Phosphohydrolase-associated domain meets an antibody Fv: a design run, step by step

An aspartate makes this target's binding site distinctive. It sits in a loop between two helices, carries a negative charge, and draws a whole stretch of the antibody towards it. The target is a phosphohydrolase-associated domain-containing protein from Hyphomicrobiales, and the binder is an antibody Fv, made of a heavy-chain domain (VH) and a light-chain domain (VL).

Target sequence: MFKNLYFHDSVVVRRHAADKIVQDLFDICFSDPSIMPSEWQSGCETLDDAGRARRVADYLAGMTDNYAVREHRRLFDHTPDLA

Starting design: VH: EVQLQESGPSLVKPSQTLSLTCSVTGDSITSILWSWIRKFPGNKLEYMGYISSGGGAYYHPSLKSRISITRDTSKNQYYLQLNSVTTEDTATYYCARAIPYYWGQGTSVTVSS VL: DIVLTQSPATLSVTPGDSVSLSCRASQSIYNFLHWYQQKSHESPRLLIKYASTLVSGIPSRFSGSGSGTDFTLSINSVETEDFGMYFCQQDFTFSYTFGGGTKLEIK

A model of the two together, with the target as the first chain:
Amino acid sequence: MFKNLYFHDSVVVRRHAADKIVQDLFDICFSDPSIMPSEWQSGCETLDDAGRARRVADYLAGMTDNYAVREHRRLFDHTPDLA
Amino acid sequence: EVQLQESGPSLVKPSQTLSLTCSVTGDSITSILWSWIRKFPGNKLEYMGYISSGGGAYYHPSLKSRISITRDTSKNQYYLQLNSVTTEDTATYYCARAIPYYWGQGTSVTVSS
Amino acid sequence: DIVLTQSPATLSVTPGDSVSLSCRASQSIYNFLHWYQQKSHESPRLLIKYASTLVSGIPSRFSGSGSGTDFTLSINSVETEDFGMYFCQQDFTFSYTFGGGTKLEIK
């Protein structure tokens, strides 16, 4: 009876944890491009905000979930659980 | 064990710049982000900003025009500068390691003529 | 900014009592809510992260619950070392904010 409600709540909670991780990674990389690997940070000093945001978004889009969680834990120490 | 220790003047005059140092032992200041937080009289806490592992800084929008957070990696120290202080900046200032937060002991700063 | 409203402002109890402290957020912050304890003349100490996860080394008499806008810190059988200030904090946005605190004091 309440199966679909609880399933939706669980899915919503997991999705927001993933969104938090991605948002945090975006914010820290945007404020400090030197966090990214050298090939991604190269030339960021000459980009406007929109160009920098695009570069950071492209970097994050290439991440696996495991890599994103590992990077978040490295940079922020504790990370929302995706389980 | 990571330890953080704040240092700087306990008294600053209005309109001057408040400058504080956080000395870190047991971890590198380039390994993670490091924060400044203050507690006002009456126990109100305010997050001020951080310096990231690569040296970029984030500042709370309410302070952005007056605040600077910098570091010296060779000394394993990071710094707070708050310009144009008023008596409303009287607070205990804490440095902290990211989240989870390992906090320093705090340093009391009074802004007074 | 996301406002966190803690209540009550002061809670007077006898050791052995069980208590609950409230933190209410001005908008949904899902489970991105953390609880700190600060005793007199000490630095804040993290107790609970992500609404309900007990930090290693914190006594099991502390627990956290809630999500969205309403959060509770519970202390089962208060001990004398538990008296002090308790703050909630959100990191849902980078503009982190703290609640105004609840003082837990001896009756």
């Amino acid at each position: 009876m309440f199966k679909n409600l609880y399933f939706h709540d669980s899915v919503v909670v997991r999705r927001h944890a993933a969104d938090k991780i991605v948002q945090d990674l975006f914010d820290i990389c945007f404020s400090d491009p030197s966090i990214m690997p050298s090939e991604w940070q190269s030339g960021c000093e000459t980009l406007d905000d929109a160009g920098r945001a695009r570069r950071v978004a492209d970097y994050l889009a290439g991440m696996t979930d495991n890599y994103a969680v590992r990077e978040h834990r490295r940079l922020f120490d504790h990370t929302p659980d995706l389980a | 064990e990571v330890q953080l220790q704040e240092s700087g003047p306990s008294l600053v005059k209005p309109s001057q710049t408040l400058s504080l140092t956080c000395s870190v032992t047991g971890d590198s200041i380039t390994s993670i982000l490091w924060s400044w937080i203050r507690k006002f009289p009456g126990n109100k806490l305010e997050y001020m900003g951080y310096i990231s592992s690569g040296g970029g800084a984030y500042y709370h929008p309410s302070l952005k025009s007056r605040i600077s957070i910098t570091r010296d990696t060779s000394k394993n120290q990071y710094y707070l500068q708050l310009n144009s202080v008023t008596t409303e900046d009287t607070a205990t200032y804490y440095c902290a390691r990211a989240i989870p937060y390992y906090w320093g002991q705090g340093t009391s700063v009074t802004v007074s003529s | 900014d996301i406002v966190l409203t803690q209540s009550p402002a002061t809670l007077s109890v006898t050791p052995g009592d069980s208590v609950s402290l409230s933190c209410r957020a001005s908008q949904s912050i899902y489970n991105f809510l953390h609880w700190y304890q600060q005793k007199s003349h000490e630095s804040p100490r993290l107790l609970i992260k992500y609404a309900s996860t007990l930090v290693s080394g914190i006594p099991s008499r502390f627990s956290g619950s809630g999500s969205g806008t309403d959060f509770t810190l519970s202390i089962n059988s208060v001990e004398t070392e538990d008296f002090g200030m308790y703050f909630c904090q959100q990191d849902f946005t980078f503009s982190y904010t703290f609640g105004g605190g609840t003082k837990l004091e001896i009756k």

Residues are numbered sequentially along each chain shown, not by an antibody numbering scheme. The aspartate is Asp32 of the target. In the starting design, VH Ser52 hydrogen-bonds to it, and so do the backbones of VH Gly54, Gly55 and Gly56, all in CDR-H2. Nearby, target Ile28 and Phe76 offer greasy surface. On the other side of the site, VL residues gather around target His16, Lys20, His78 and Pro80.

The structures here are models, and whether each change helps or hurts binding is likewise a computed prediction that no experiment has checked. Each step applies one or two mutations to the incumbent, the best design so far. A mutation is kept only if the new design replaces the incumbent.

Step 1. The mutations are Pro100Phe in VH CDR-H3 and Phe92Met in VL CDR-L3. Together they are predicted to bind better than the starting design, so both are carried forward. VH Pro100 makes only marginal contact with target His78, whereas Phe100 packs against Asp77 and His78 and forms a backbone hydrogen bond to Asp77. VL residue 92 stays at the edge of Lys20 either way, while neighbouring VL Asp91 gains a salt bridge with that lysine. The larger aromatic side chain at VH 100 probably helps cover this surface, but the pair was tried together and the credit can't be divided.

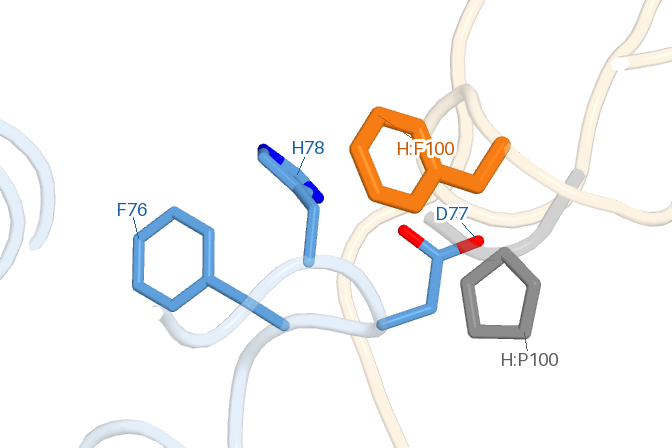
VH Pro100Phe, with target residues Phe76, Asp77 and His78. These views use one predicted model apiece and draw its polar contacts as dashes; some don't hold up in repeat predictions, and the text doesn't count them.

Step 2. Tyr30Thr changes a CDR-L1 residue of VL. The mutant is less likely to bind, by the model, and the incumbent stays. Tyr30 packs against target His16 at the rim of the site. With threonine the model settles on no reliable placement, so there are no new contacts to compare. A likely reason is that threonine is much smaller and has no aromatic ring to lay against the histidine.

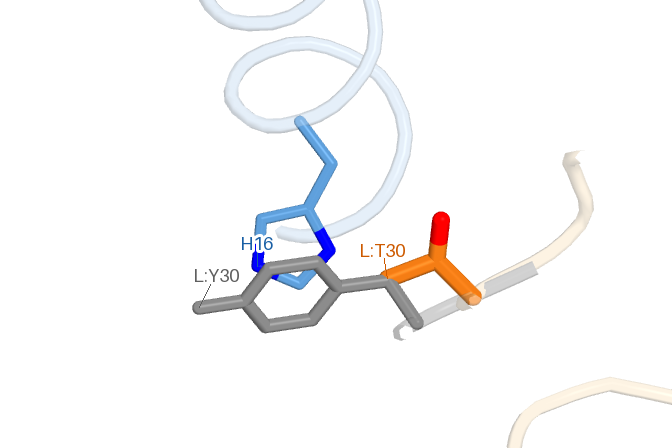
VL Tyr30Thr, beside target His16.

Step 3. Asp91Gly removes a side chain from VL CDR-L3. Predicted binding is greatly reduced, and the mutation is dropped. In the incumbent, Asp91 forms a salt bridge with target Lys20, adds a backbone hydrogen bond to the same lysine, and packs against both Lys20 and His78. The glycine version has no trustworthy modelled interface. Glycine carries no charge, so losing the partner for Lys20 is the simplest explanation.

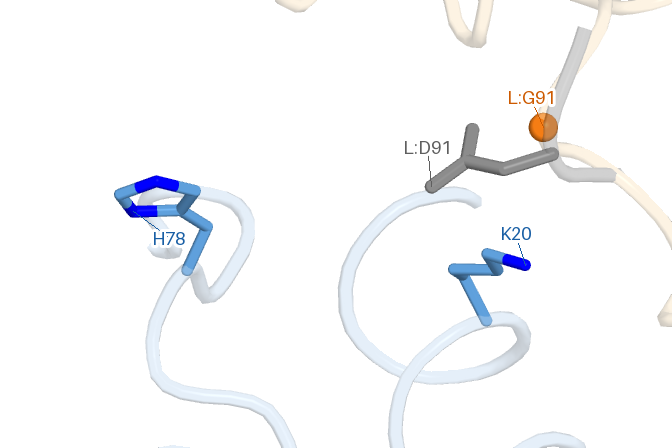
VL Asp91Gly, with target residues Lys20 and His78.

Step 4. Gly54Arg places a long, positively charged side chain in VH CDR-H2, close to the acidic Asp32 of the target. It is expected to hurt binding badly, and the incumbent is unchanged. Gly54 itself contacts Asp32 through a backbone hydrogen bond. The arginine design gives no dependable pose, so its contacts can't be read. Opposite charges alone would suggest a benefit; perhaps the bulk of arginine is too much where the glycine backbone sits this close to the target.

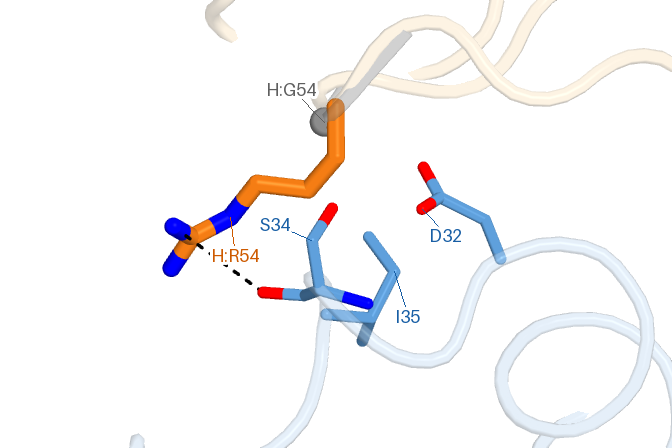
VH Gly54Arg, with target residues Asp32, Ser34 and Ile35.

Step 5. Two VH mutations come together: Ser31Leu in CDR-H1 and Gly54Lys in CDR-H2. The pair is predicted to bind far worse, and neither is kept. Ser31 makes only a glancing contact with target Arg74, while Gly54 holds its backbone hydrogen bond to Asp32. Again the model can't place the altered interface with any certainty. Lysine, like arginine, is long and positively charged, so the same crowding may apply, though the share due to Ser31Leu is unknown.

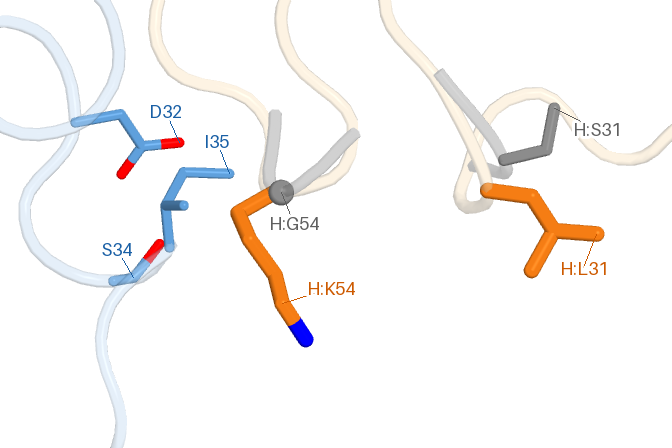
VH Gly54Lys and Ser31Leu, with target residues Asp32, Ser34 and Ile35.

Step 6. Ser52Val swaps a small polar residue of VH CDR-H2 for a greasy one of modest size. This mutation is predicted to weaken binding, and the serine stays. Ser52 packs against target Ile28 and Asp32 and hydrogen-bonds to Asp32. Val52 keeps the packing and adds Ile35, but the hydrogen bond is gone, as is the one from the backbone of VH Gly56 to Asp32. Valine's side chain can't form hydrogen bonds, which probably costs more beside a charged aspartate than the extra greasy contact returns.

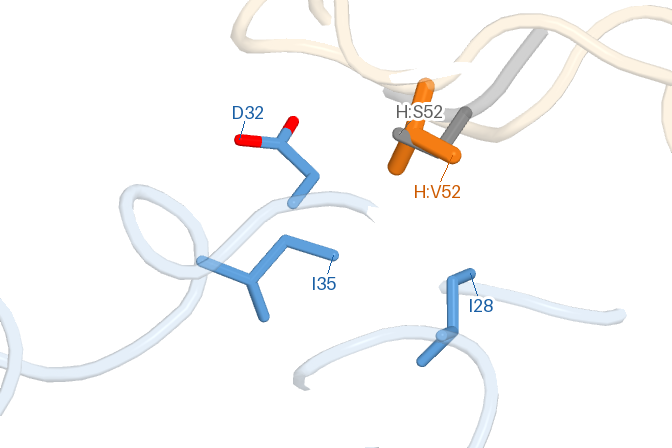
VH Ser52Val, with target residues Ile28, Asp32 and Ile35.

Step 7. Tyr30Gln returns to the CDR-L1 position of VL that faces target His16. By the model, the glutamine design is less likely to bind, so the tyrosine remains. The incumbent's packing against His16 has no readable replacement, because the new pose is uncertain. Glutamine is longer than the threonine of step 2 but also lacks an aromatic ring, and that shared loss is a reasonable explanation for both results.

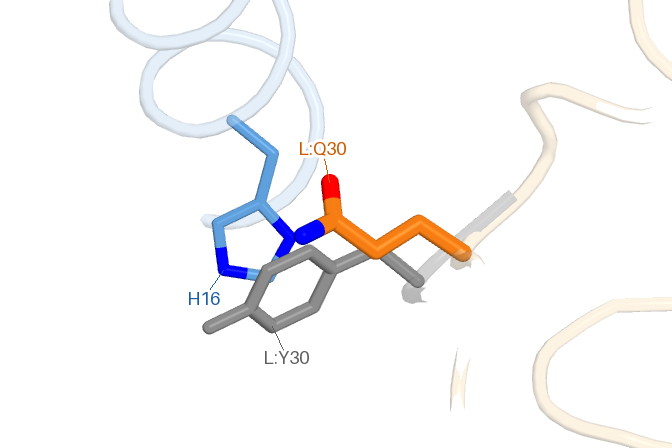
VL Tyr30Gln, beside target His16.

Step 8. Tyr50Gly strips a large side chain from VH CDR-H2. The change is expected to hurt, and the incumbent holds. Tyr50 packs against target Ile28 and hydrogen-bonds to Ser31; Gly50 has no lasting contact with the target. VL Phe94 also loses its packing against Asp24. With no side chain, glycine can replace neither the bulk nor the polar group of tyrosine, which likely accounts for the drop.

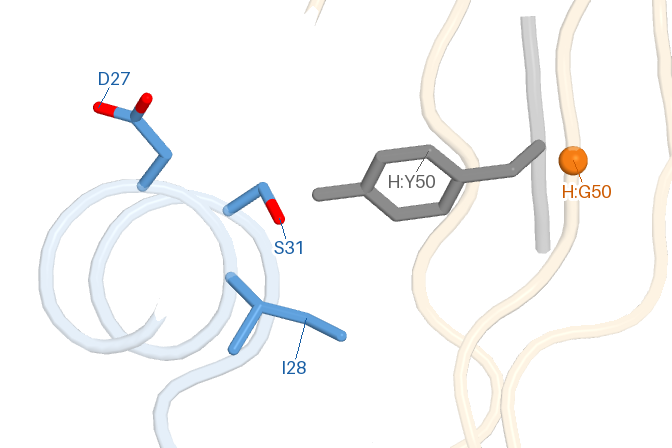
VH Tyr50Gly, with target residues Asp27, Ile28 and Ser31.

Step 9. Phe32Tyr adds a single hydroxyl group to a CDR-L1 residue of VL. Predicted binding is improved, and Tyr32 joins the incumbent. Phe32 packs against target His16, Lys20 and Pro80. Tyr32 keeps the packing on Lys20 and Pro80 and gains side-chain hydrogen bonds to the backbone of His16 and Ala17. VL Asp91 also picks up a hydrogen bond to His78, while VL Phe94 loses its contact with Asp24. The likely benefit is that tyrosine keeps the aromatic ring and adds a polar group.

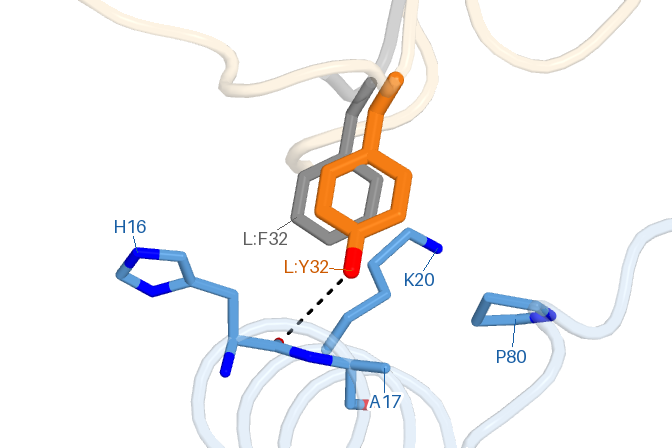
VL Phe32Tyr, with target residues His16, Ala17, Lys20 and Pro80.

Step 10. Ile32Met in CDR-H1 and Tyr50Val in CDR-H2 both fall in VH. Together they are predicted to bind far worse, and both are discarded. Ile32 packs against target Leu75, Phe76 and Asp77, but Met32 keeps only Asp77. Val50 barely reaches Ile28 and loses the tyrosine's contacts with Ser31. VH Phe100 lets go of Asp77 as well, though VH Arg97 gains a salt bridge with it. Valine is smaller than tyrosine and can't hydrogen-bond through its side chain, which fits step 8, but the two mutations can't be separated here.

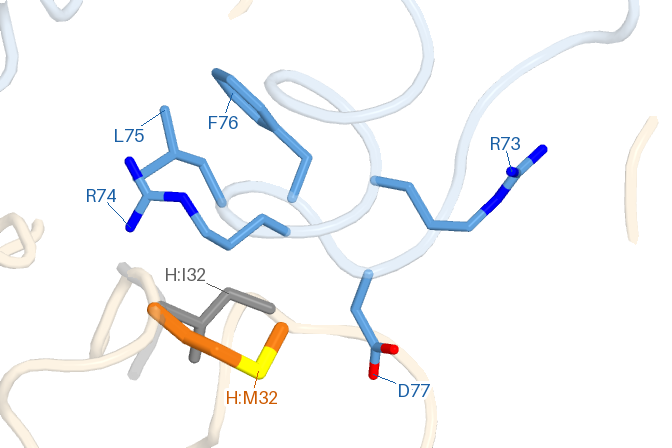
VH Ile32Met, with target residues Leu75, Phe76 and Asp77 among those drawn.

Step 11. Gly56Phe in VH CDR-H2 is paired with Tyr32Leu in VL CDR-L1. The pair is predicted to weaken binding severely, so the incumbent stands. Gly56 gives a backbone hydrogen bond to target Asp32, and VL Tyr32 holds the backbone of His16 and Ala17 while packing on Lys20 and Pro80. No confident arrangement emerges for either replacement. Leucine lacks the hydroxyl and the ring, and phenylalanine is far bulkier than glycine; either could be responsible.

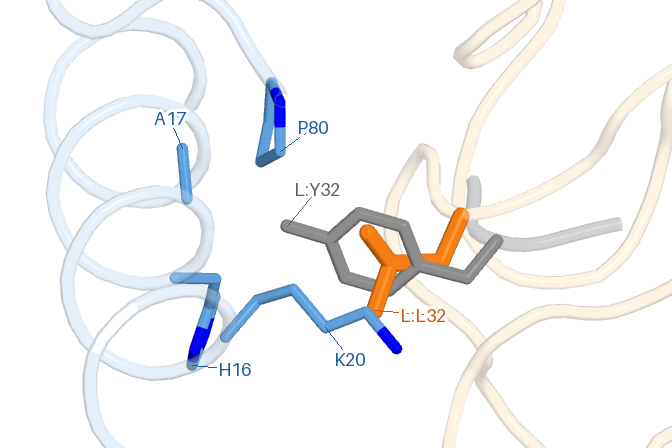
VL Tyr32Leu, with target residues His16, Ala17, Lys20 and Pro80.

Step 12. Ser52Arg and Tyr58Ser both alter VH CDR-H2. Predicted binding is much reduced, and neither mutation goes forward. Ser52 is the residue that packs on target Ile28 and hydrogen-bonds to Asp32, while Tyr58 only brushes Ser31. The modelled interface of the mutant is too uncertain to read. Arginine brings a positive charge near Asp32, but its size may be a poor match for a spot that a small serine fills. How much Tyr58Ser contributes is unclear.

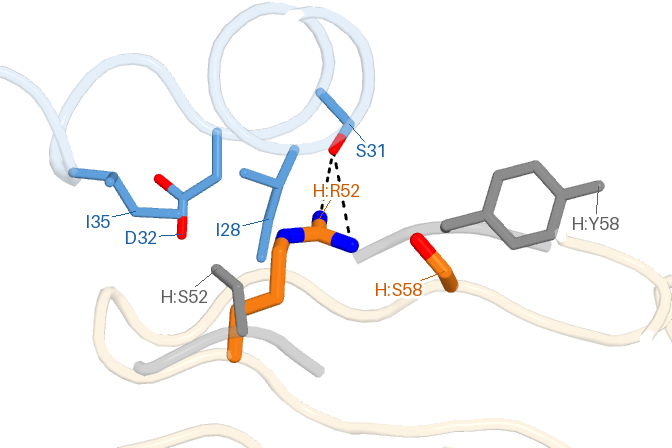
VH Ser52Arg and Tyr58Ser, with target residues Ile28, Ser31, Asp32 and Ile35.

Step 13. Tyr50Leu alters VL CDR-L2, a different residue from Tyr50 of VH. The model expects far worse binding, and the tyrosine is retained. Its side chain hydrogen-bonds to the backbone of target His78 and Thr79 and packs on Pro80. Leu50 packs only on His78. VL Asp91 also loses its salt bridge with Lys20 and its hydrogen bond to His78. Leucine is smaller and has no polar group, so it probably can't do both of tyrosine's jobs.

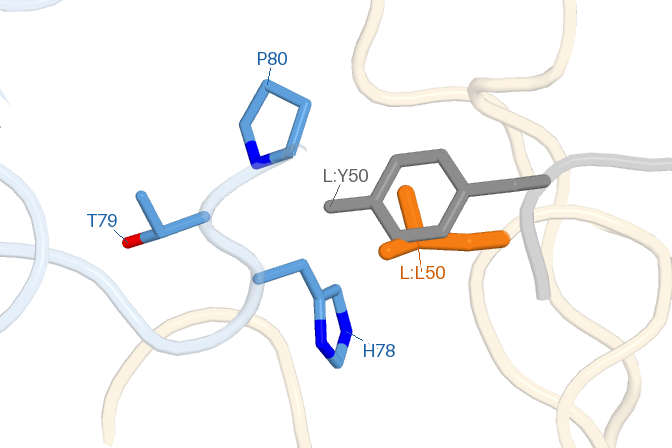
VL Tyr50Leu, with target residues His78, Thr79 and Pro80.

Step 14. Asp91Ala tests the VL CDR-L3 aspartate again. This design is much less likely to bind, by the model, and Asp91 is kept. It forms a salt bridge and a backbone hydrogen bond with target Lys20 and a hydrogen bond with His78. The alanine version yields no pose worth interpreting. Alanine, like the glycine of step 3, has no charge to offer the lysine, which fits both large losses.

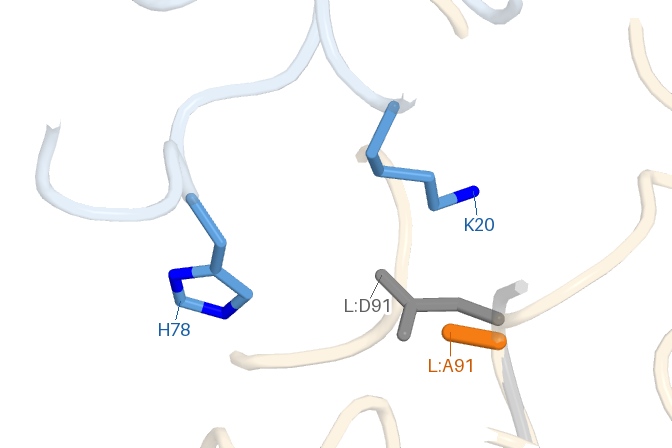
VL Asp91Ala, with target residues Lys20 and His78.

Step 15. Ala98Gly trims one methyl group from VH CDR-H3. It is predicted to strengthen binding, and Gly98 enters the incumbent. The contacts don't explain why. Ala98 packs on target Asp77, while Gly98 hardly meets it. VH Ile32 loses Phe76, VH Phe100 loses its packing on Asp77, and VL Tyr50 trades its hydrogen bond to the backbone of His78 for packing against that residue.

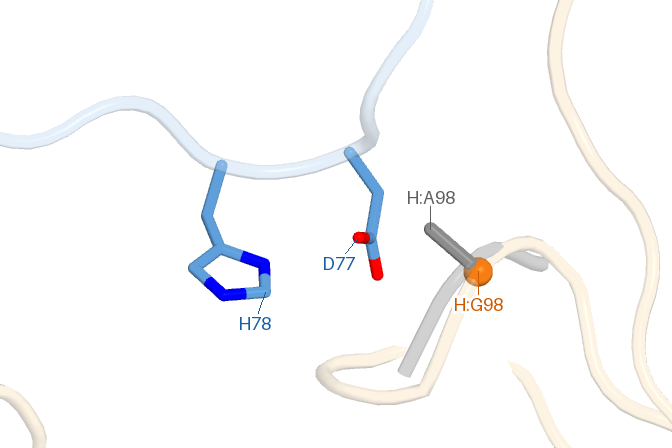
VH Ala98Gly, with target residues Asp77 and His78.

Step 16. Tyr50Ile revisits VL CDR-L2. Predicted binding falls sharply, and the incumbent is unchanged. Tyr50 now packs on target His78 and Pro80, but Ile50 keeps no steady contact with the target. Across the interface, VH Leu33 loses its packing on Ile28 and its backbone hydrogen bond with Leu75, although VH Tyr58 gains contact with Asp27. Isoleucine is smaller than tyrosine, as leucine is, and probably leaves this surface poorly covered.

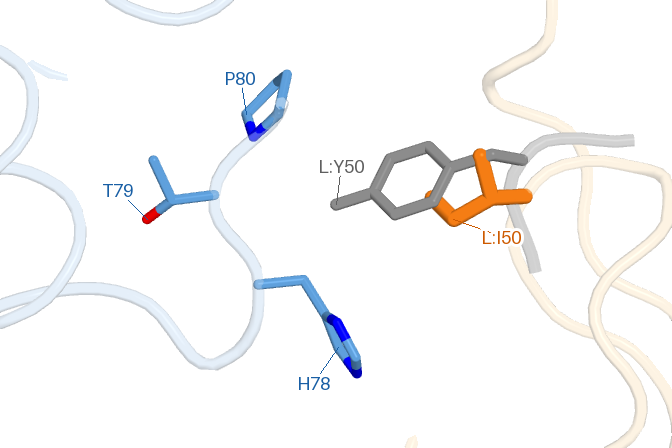
VL Tyr50Ile, with target residues His78, Thr79 and Pro80.

Step 17. Tyr50His in CDR-L2 and Tyr96Asn in CDR-L3 both belong to VL. The double mutant is predicted to bind far worse, and it is set aside. His50 still packs on target His78 but loses Pro80. Tyr96 only grazes Phe76, and Asn96 has no lasting contact. VH Phe100 also loses its packing on His78. Histidine has a ring, but a smaller one than tyrosine, which may explain the lost reach; the part played by Tyr96Asn stays open.

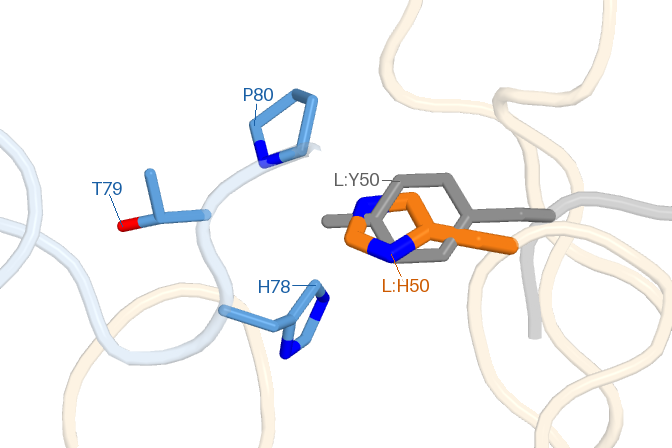
VL Tyr50His, with target residues His78, Thr79 and Pro80.

Step 18. Leu33Ser puts a small polar residue into VH CDR-H1. It is expected to hurt binding greatly, and the leucine stays. Leu33 packs on target Ile28 and Phe76 and shares a backbone hydrogen bond with Leu75, while Ser33 only just touches Leu75. Serine is too small and polar to replace that greasy contact, which is the likely cause.

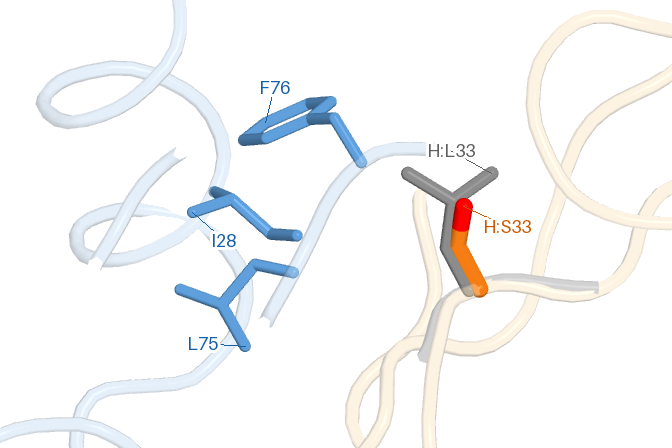
VH Leu33Ser, with target residues Ile28, Leu75 and Phe76.

The best design overall is therefore the one from step 15. It carries Ala98Gly and Pro100Phe in VH, and Phe32Tyr and Phe92Met in VL, and is predicted to bind far better than the starting design.

Final design: VH: EVQLQESGPSLVKPSQTLSLTCSVTGDSITSILWSWIRKFPGNKLEYMGYISSGGGAYYHPSLKSRISITRDTSKNQYYLQLNSVTTEDTATYYCARGIFYYWGQGTSVTVSS VL: DIVLTQSPATLSVTPGDSVSLSCRASQSIYNYLHWYQQKSHESPRLLIKYASTLVSGIPSRFSGSGSGTDFTLSINSVETEDFGMYFCQQDMTFSYTFGGGTKLEIK

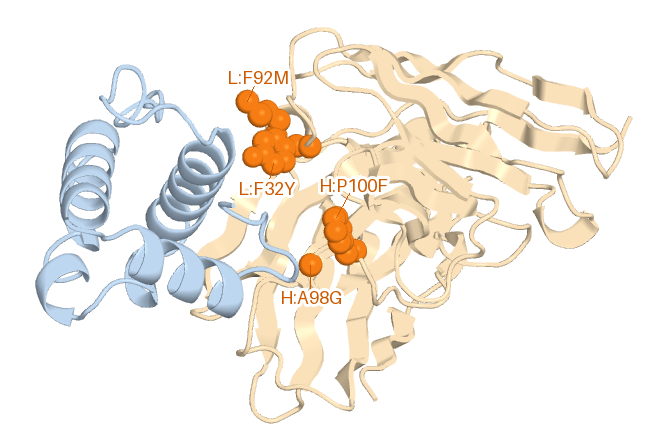
The whole final complex, with the target in pale blue, the binder in pale orange and the side chains that differ from the start as orange spheres.

What does this target want from a binder? Around Asp32, the predictions favor a small hydrogen-bonding residue at VH 52 and glycine at VH 54. Valine at 52 looks worse and arginine at 54 far worse; the results for arginine at 52, lysine at 54 and phenylalanine at 56 point the same way, but each came with a second mutation. Positive charge near this aspartate is not enough by itself.

Over the greasy patch, the predictions favor leucine at VH 33, against Ile28 and Phe76, and tyrosine at VH 50, which combines packing on Ile28 with a hydrogen bond to Ser31. Small or polar replacements at 33, and loss of the side chain at 50, are best avoided.

On the VL side, they favor an aspartate at 91 to pair with Lys20, since both uncharged replacements look far worse. Tyrosine suits position 30 against His16, position 32 near His16, Lys20 and Pro80, and position 50 over His78 and Pro80, where smaller side chains look poor. In CDR-H3, glycine at VH 98 is favored without a clear reason, and phenylalanine at VH 100 is promising, though it was only tested alongside methionine at VL 92.